Mutations in a nanobody modelled against CutA

The starting design is a nanobody that sits on the divalent-cation tolerance protein CutA from Chlamydiia, mainly through its CDR2 and CDR3 loops. All structures and binding outcomes described here are computed predictions, not measurements.

Target sequence: MTTFIEVYWTSGSLEEARKISRYLVQERLVACAQIIPWIESVYMWNNQLETAQESKITLKTQLANFEKIKEIILQNCSYQVPEITYVTLDGGNKEYLEWLETSTPNFSSTYIKESI

Starting nanobody: QVQLVESVGGLVQPGDSLRLSCAASGPGSGNIVVAWFRQVPGKEREFVSHISRGGLTFYADSVEGRFTISRDSAKRTVYLQMNTLAPEDTAAYYCAAGGIRGGDPRDAKEWGSWGQGTLVTVSS

In silico complex, binder last:
Amino acid sequence: MTTFIEVYWTSGSLEEARKISRYLVQERLVACAQIIPWIESVYMWNNQLETAQESKITLKTQLANFEKIKEIILQNCSYQVPEITYVTLDGGNKEYLEWLETSTPNFSSTYIKESI
Amino acid sequence: QVQLVESVGGLVQPGDSLRLSCAASGPGSGNIVVAWFRQVPGKEREFVSHISRGGLTFYADSVEGRFTISRDSAKRTVYLQMNTLAPEDTAAYYCAAGGIRGGDPRDAKEWGSWGQGTLVTVSS
């Protein structure tokens, strides 16, 4: 049973958001990356109210790819602790979900570790 | 408490090349995010380049195509190869490391660990 997810990731840099998102799509780890180039984030940090200008990224993929996606983002973003969360997609139009599945083949078993 | 040491800079002529290094040591110094900034007296520190833990590189528009950032993980050292140097590249160069807690990595105030700086002078 394929579980489809939407991953949320926040970056302090549109350049990072673009570079990492393009890599994730090229590697077929995500079917689509949607980048909102400018958001304003408000939060408490060290007892101070902070405001930051950030980019928000939404990634469409399968749950099986999440741990690899998380590793790649953690290795390549400048944040020490970036937001990387997901929600499951409880439904969608059939053709879209089929495209999502075929665009993100089972990465860990399809072509990785072809030690020949 | 990452500690950072930049190599000695220098005085060079326009068109010359120079390579700076930033050696990291101490707790948490393995395979970290490293950035280069530069500062001209009387101005704020300007972003030059950074390299992710995974090896992705990022450059200011003013240096892209001329400068290259790279890493030797075994030596815990990051390099900035500066080619086609011009007088406007004259500055004190600083490395920063450890990643940022939030905000824009191009903003110097977001970085917590810094080297002592090294002067690069390109004669006019």
């Amino acid at each position: 049973m394929t579980t489809f997810i939407e991953v949320y990731w926040t970056s302090g840099s549109l350049e990072e958001a673009r570079k990492i998102s393009r890599y994730l799509v090229q590697e077929r780890l995500v079917a689509c990356a949607q980048i909102i180039p400018w958001i304003e984030s408000v939060y408490m940090w060290n007892n101070q109210l902070e405001t930051a200008q950030e980019s928000k990224i939404t990634l469409k993929t399968q749950l099986a790819n999440f741990e690899k996606i998380k590793e790649i983002i953690l290795q390549n973003c400048s944040y020490q602790v970036p937001e990387i969360t997901y929600v499951t997609l409880d439904g969608g139009n059939k053709e879209y979900l089929e495209w999502l599945e075929t665009s993100t083949p089972n990465f860990s078993s399809t072509y990785i570790k072809e030690s020949i | 408490q990452v500690q950072l040491v930049e190599s000695v800079g220098g005085l060079v002529q326009p068109g010359d090349s120079l390579r700076l290094s930033c050696a990291a040591s101490g707790p948490g110094s393995g395979n970290i995010v490293v950035a280069w900034f530069r500062q001209v007296p009387g101005k704020e520190r300007e972003f030059v380049s950074h390299i992710s833990r995974g090896g992705l590189t990022f450059y200011a528009d003013s240096v892209e195509g001329r400068f290259t950032i790279s890493r030797d993980s075994a030596k815990r050292t990051v390099y900035l190869q500066m080619n086609t140097l011009a007088p406007e590249d004259t500055a004190a160069y600083y490395c920063a490391a450890g990643g940022i807690r939030g905000g824009d990595p191009r903003d110097a105030k977001e970085w917590g660990s810094w080297g002592q700086g090294t002067l690069v002078t390109v004669s006019s």

Numbering is sequential along each chain. CDR2 lies against the target's helices, with Phe58 on target Glu15, Glu16 and Lys19, and Ser52, Arg53 and Gly54 hydrogen-bonded around target Gln75 and Asn76. CDR3 follows the target loop from Ser78 to Gln80. Every mutation is in the nanobody, and each variant is built on and compared with the template, the best design so far.

Variant 1. Mutating phenylalanine 58 to lysine is predicted to be very harmful. Phe58 rests on target Glu15, Glu16 and Lys19, whereas the lysine variant has no reliable placement. Despite the nearby acids, this patch seems to favor a flat ring lying across the side chains over a flexible positive charge.

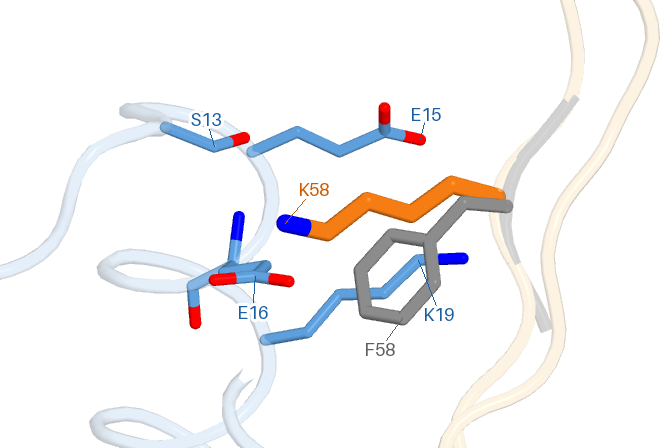
Phenylalanine 58 (old side chain, gray) to lysine (new, orange), laid onto the earlier pose, with target Glu15, Glu16 and Lys19 in blue. In every panel, a dashed line is a polar contact in that particular model; the discussion ignores those that don't recur across predictions.

Variant 2. Valine 33 to isoleucine, together with histidine 50 to arginine, is predicted to be helpful. In CDR1, Val33 only grazes target Cys77 and Ser78, while the longer isoleucine packs against Ser78. Arg50 turns the histidine's packing on target Glu16 into a salt bridge. Either could account for the gain, and both enter the template.

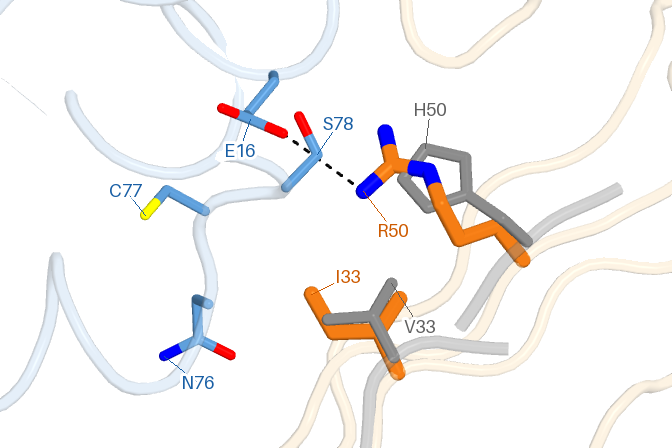
Valine 33 to isoleucine and histidine 50 to arginine, with target Glu16, Cys77 and Ser78.

Variant 3. Changing phenylalanine 58 to isoleucine is predicted to be strongly harmful. The ring's packing on target Glu15, Glu16 and Lys19 gives way to an uncertain binding mode. Hydrophobicity alone appears insufficient, perhaps because a short, branched side chain cannot cover the same surface.

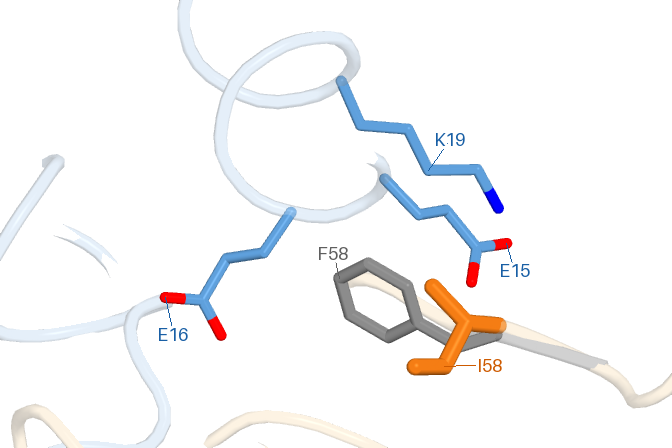
Phenylalanine 58 to isoleucine, laid onto the earlier pose, with target Glu15, Glu16 and Lys19.

Variant 4. For glycine 103 to valine, the predicted effect is severely harmful. The Gly103 backbone hydrogen-bonds to target Tyr79, but with valine the nanobody finds no settled position. A side chain here may crowd the target or resist a backbone shape that glycine adopts easily.

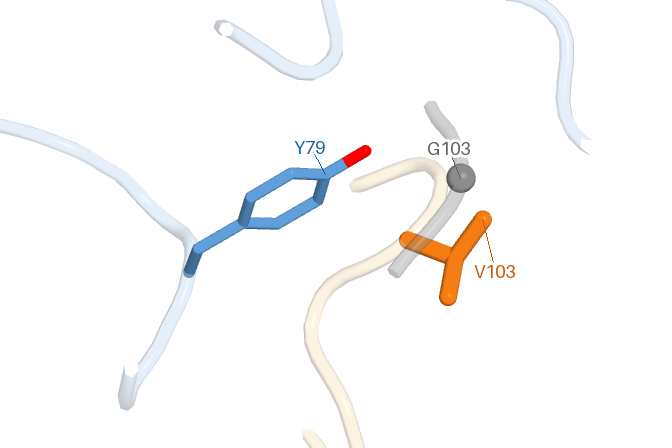
Glycine 103 to valine, with target Tyr79.

Variant 5. Replacing isoleucine 100 with histidine is predicted to be very harmful. Ile100 forms backbone-to-backbone hydrogen bonds with target Ser78 and Gln80 and packs on Ser78 and Tyr79. The histidine variant cannot be placed with confidence, suggesting that a polar ring is a poor substitute for this aliphatic packing.

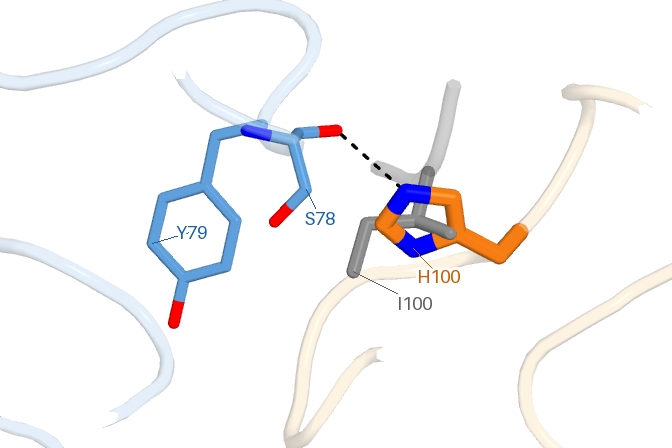
Isoleucine 100 to histidine, with target Ser78 and Tyr79.

Variant 6. The pairing of isoleucine 100 to glutamate with aspartate 104 to asparagine is predicted to be highly harmful, and no dependable pose emerges. Asp104 only brushes target Gly12 and Ser13, so a charge replacing Ile100 against target Tyr79 is the likelier cause, though the mutations are not separated.

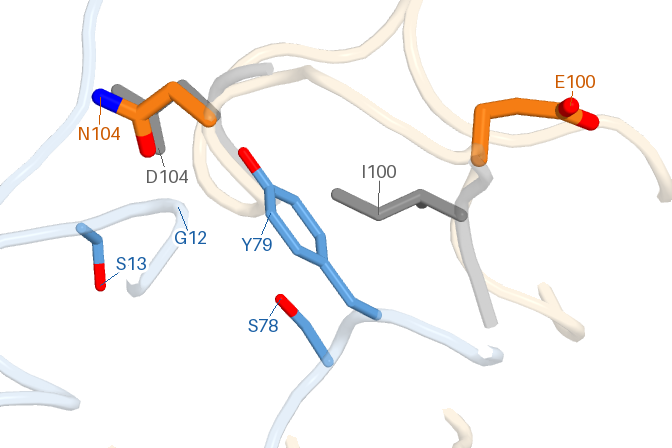
Isoleucine 100 to glutamate and aspartate 104 to asparagine, with target Gly12, Ser13, Ser78 and Tyr79.

Variant 7. Arginine 106 to asparagine is predicted to be helpful. Arg106 forms a salt bridge with target Glu15, while asparagine makes no lasting contact with the target. The contacts do not explain the gain, but they show that this bridge is dispensable in the model. Asn106 joins the template.

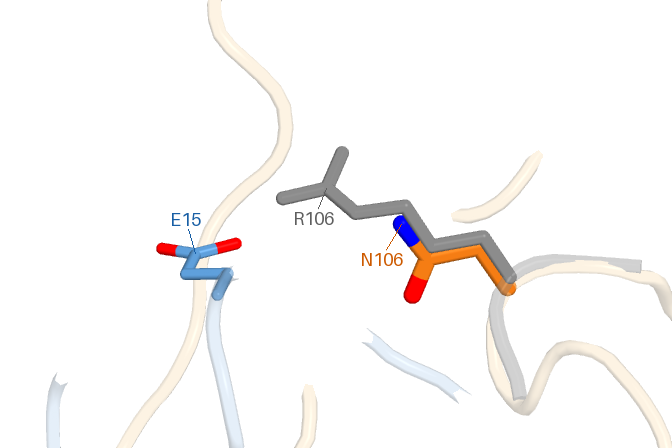
Arginine 106 to asparagine, with target Glu15.

Variant 8. With glycine 98 mutated to aspartate, the prediction is a harmful effect. Both residues make the same backbone hydrogen bond to target Gln80. The aspartate side chain adds no contact, and the interface offers no clear reason for the decline.

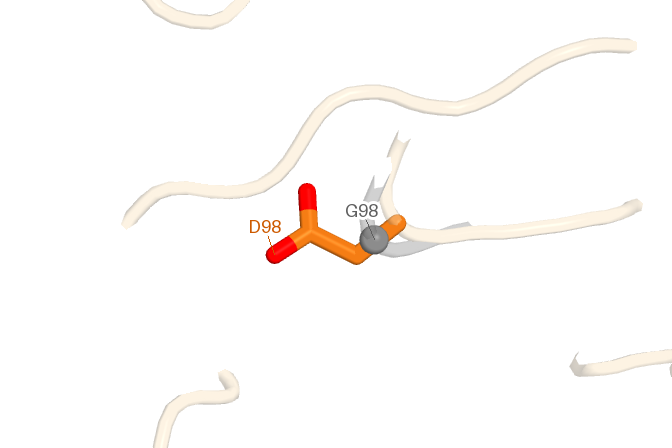
Glycine 98 to aspartate, with no target residue close enough to be drawn.

Variant 9. Exchanging phenylalanine 58 for tyrosine is predicted to be harmful. Tyrosine keeps the packing on target Glu15, Glu16 and Lys19 and costs less than lysine or isoleucine, consistent with a preference for an aromatic ring. Its hydroxyl may be awkward to accommodate, although the contacts do not show this.

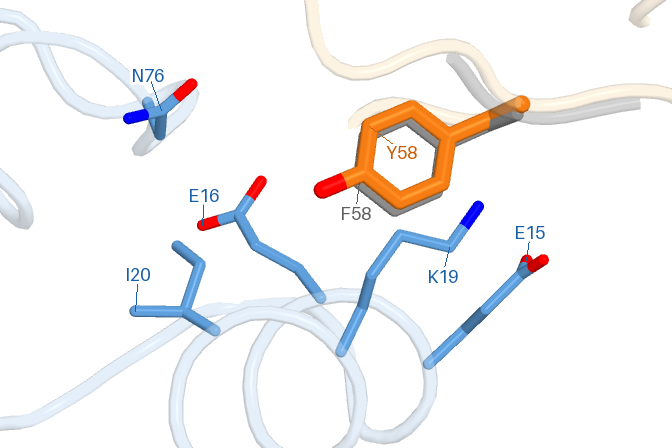
Phenylalanine 58 to tyrosine, with target Glu15, Glu16, Lys19, Ile20 and Asn76.

Variant 10. Glycine 99 to aspartate is predicted to be very harmful. Glycine lightly touches target Ser78 and Gln80, whereas aspartate packs on Gln80. The Leu56 backbone gains a hydrogen bond to target Asn76, but Gly98 loses its bond to Gln80 and Pro105 leaves target Gly12. The added side chain probably displaces CDR3.

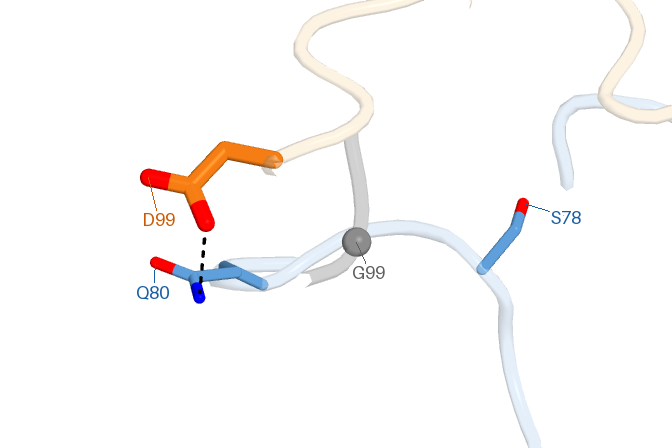
Glycine 99 to aspartate, with target Ser78 and Gln80.

Variant 11. Substituting glycine 102 to arginine is predicted to be helpful. Where glycine only skims target Tyr79, arginine packs on target Tyr43, Glu54 and Tyr79 and forms a salt bridge with Glu54. A long, positively charged side chain plausibly suits this mix of aromatic rings and an acid. Arg102 is carried into the template.

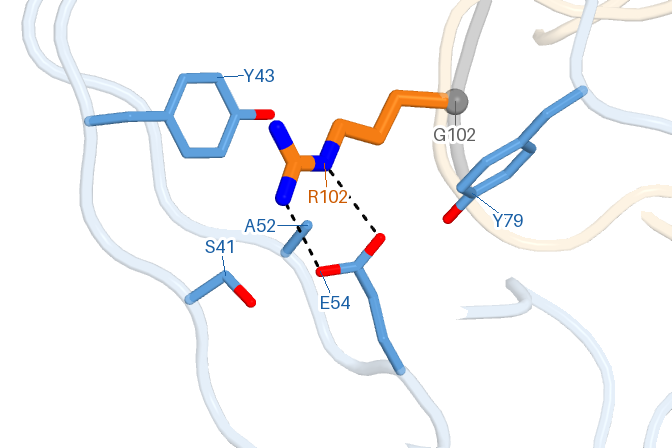
Glycine 102 to arginine, with target Tyr43, Glu54 and Tyr79.

Variant 12. Combined, glycine 55 to asparagine and isoleucine 100 to phenylalanine are predicted to be strongly harmful. Position 55 stays marginal to target Asn76. Phe100 keeps its backbone bonds and packing on target Ser78 but loses Tyr79. Gly98, Arg102 and Gly103 also lose contacts with target Gln80, Tyr43 and Tyr79, respectively, despite gains in CDR2. The bulky ring may unseat CDR3, but Asn55 could contribute.

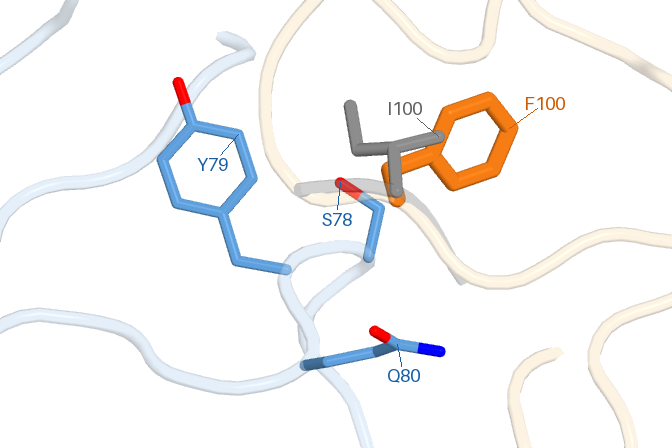
Isoleucine 100 to phenylalanine, with target Ser78, Tyr79 and Gln80.

Variant 13. Glycine 55 to alanine is predicted to be harmless, with no real gain. Each residue makes only glancing contact with target Asn76, so there seems to be room for a methyl group but little for it to do. The template keeps glycine.

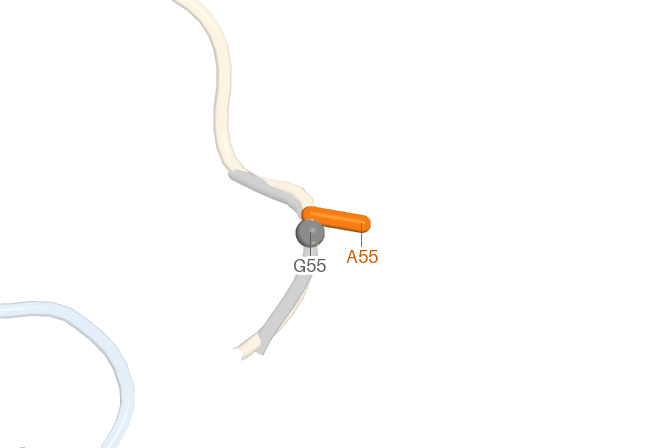
Glycine 55 to alanine, with no target residue close enough to be drawn.

Variant 14. Trimming leucine 56 to glycine is predicted to be severely harmful. Leu56 packs on target Lys19 and Asn76, while glycine merely grazes target Asn76, Ser115 and Ile116. New hydrogen bonds from Arg53 to the target Leu74 backbone and from Arg102 to target Ser41 do not compensate. Leucine probably fills space between the helical residues.

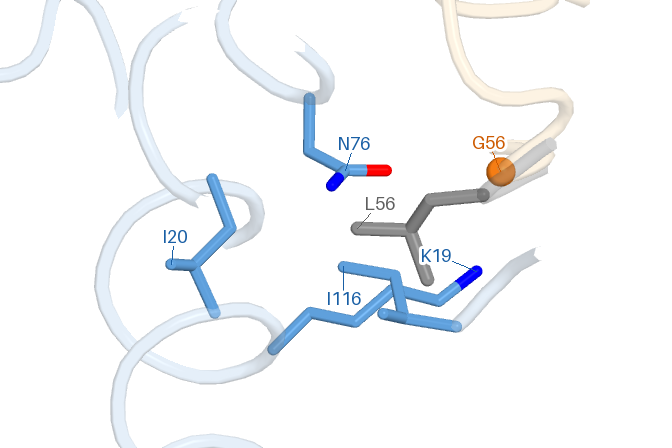
Leucine 56 to glycine, with target Lys19, Ile20, Asn76 and Ile116.

Variant 15. On the present template, glycine 98 to aspartate is predicted to be harmless. The backbone bond to target Gln80 again persists. Arg102, absent in variant 8, may offset the earlier cost, but the contacts leave this open. Aspartate brings no benefit in either setting, and Gly98 stays.

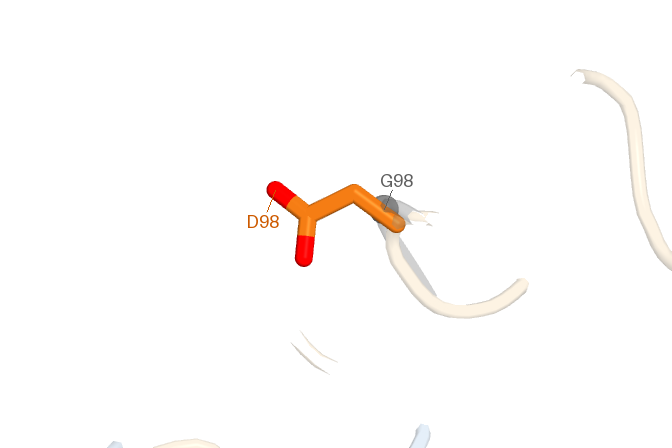
Glycine 98 to aspartate, with no target residue near enough to appear.

Variant 16. Threonine 57 to alanine plus isoleucine 100 to proline is predicted to be harmful. Ala57 retains the backbone bond to target Lys19, and Arg53 gains one to target Leu74. Pro100 still packs on target Ser78 and Tyr79 but loses the backbone bonds to Ser78 and Gln80. Proline lacks an amide hydrogen and restricts the backbone, making it the likelier, though unisolated, cause.

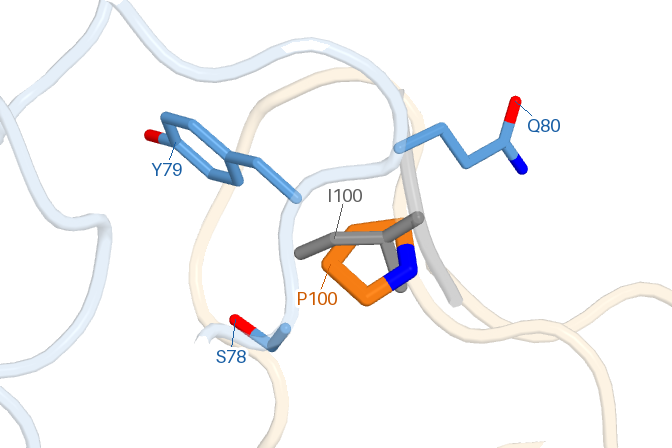
Isoleucine 100 to proline, with target Ser78, Tyr79 and Gln80.

Variant 17. Introducing leucine 56 to glutamine alongside glycine 103 to methionine is predicted to be very harmful. The template's Leu56 packing on target Lys19 and Asn76 and its Gly103 bond to target Tyr79 give way to an unresolved pose. Each position is sensitive in other variants, so either mutation could be responsible.

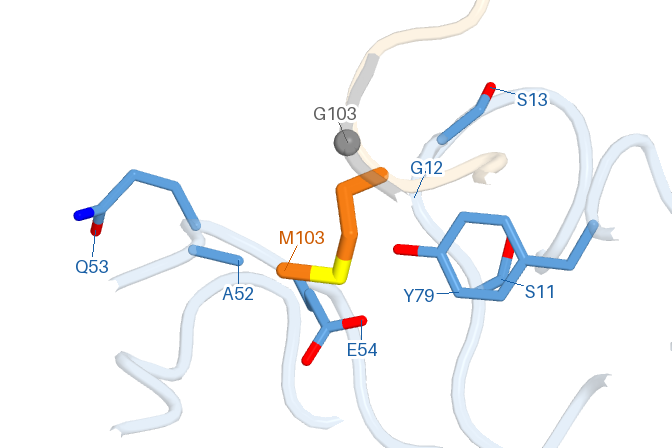
Glycine 103 to methionine, laid onto the earlier pose, with target Gly12, Ser13, Glu54 and Tyr79.

Variant 18. The predicted effect of glycine 103 to threonine is highly harmful. The backbone bond to target Tyr79 dwindles to a faint touch. The Arg102 backbone bonds to Tyr79 instead, while Ile100 loses its packing there and Gly98 its bond to target Gln80. As with valine, a side chain here seems to disturb the fit of CDR3.

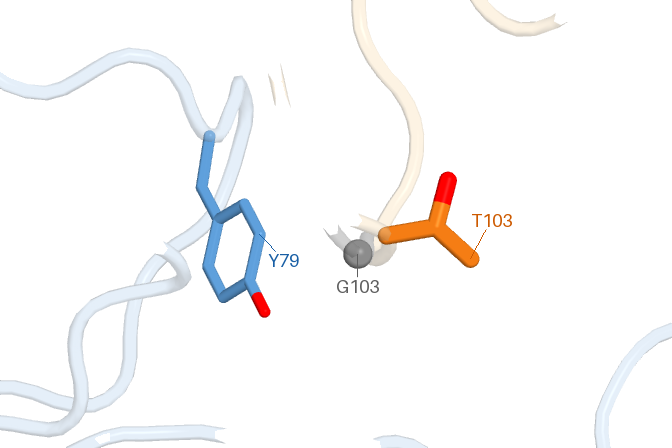
Glycine 103 to threonine, with target Tyr79.

The best design is variant 11, which carries Ile33, Arg50, Arg102 and Asn106. It is predicted to bind far better than the starting design, and its interface is modelled with confidence.

Final nanobody: QVQLVESVGGLVQPGDSLRLSCAASGPGSGNIIVAWFRQVPGKEREFVSRISRGGLTFYADSVEGRFTISRDSAKRTVYLQMNTLAPEDTAAYYCAAGGIRRGDPNDAKEWGSWGQGTLVTVSS

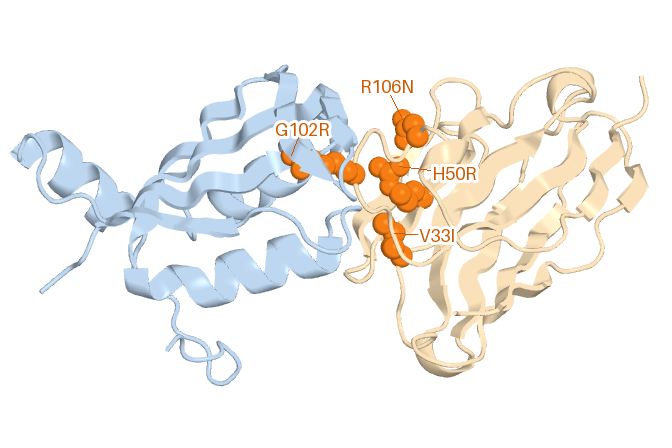
The final complex, with the target in pale blue, the nanobody in pale orange and side chains that differ from the start as orange spheres.

On the target's helices, the predictions favor a plain aromatic ring at nanobody position 58, over target Glu15, Glu16 and Lys19, and leucine at 56, against target Lys19 and Asn76. Nanobody Ser52, Arg53, Gly54 and Thr57 supply hydrogen bonds there, largely through their backbones. Along the target loop from Ser78 to Gln80, they favor isoleucine at 100, combining aliphatic packing with backbone bonding, and glycine at 99 and 103.

On the target's strands, the predictions favor arginine at nanobody position 102, reaching target Tyr43 and Glu54. The unmutated Arg101 likewise meets target Trp45 and Glu50 in the final model. Nanobody Ile33 and Arg50 are supported only as a pair, and the Arg50 salt bridge is not among the final contacts. Position 106 needs no bridge to target Glu15.

The changes to avoid are losing the ring at 58, stripping the side chain from 56, adding one at 103, and placing aspartate at 99. Polar, aromatic or proline replacements at 100 also fare poorly in the predictions, though only histidine is tested alone.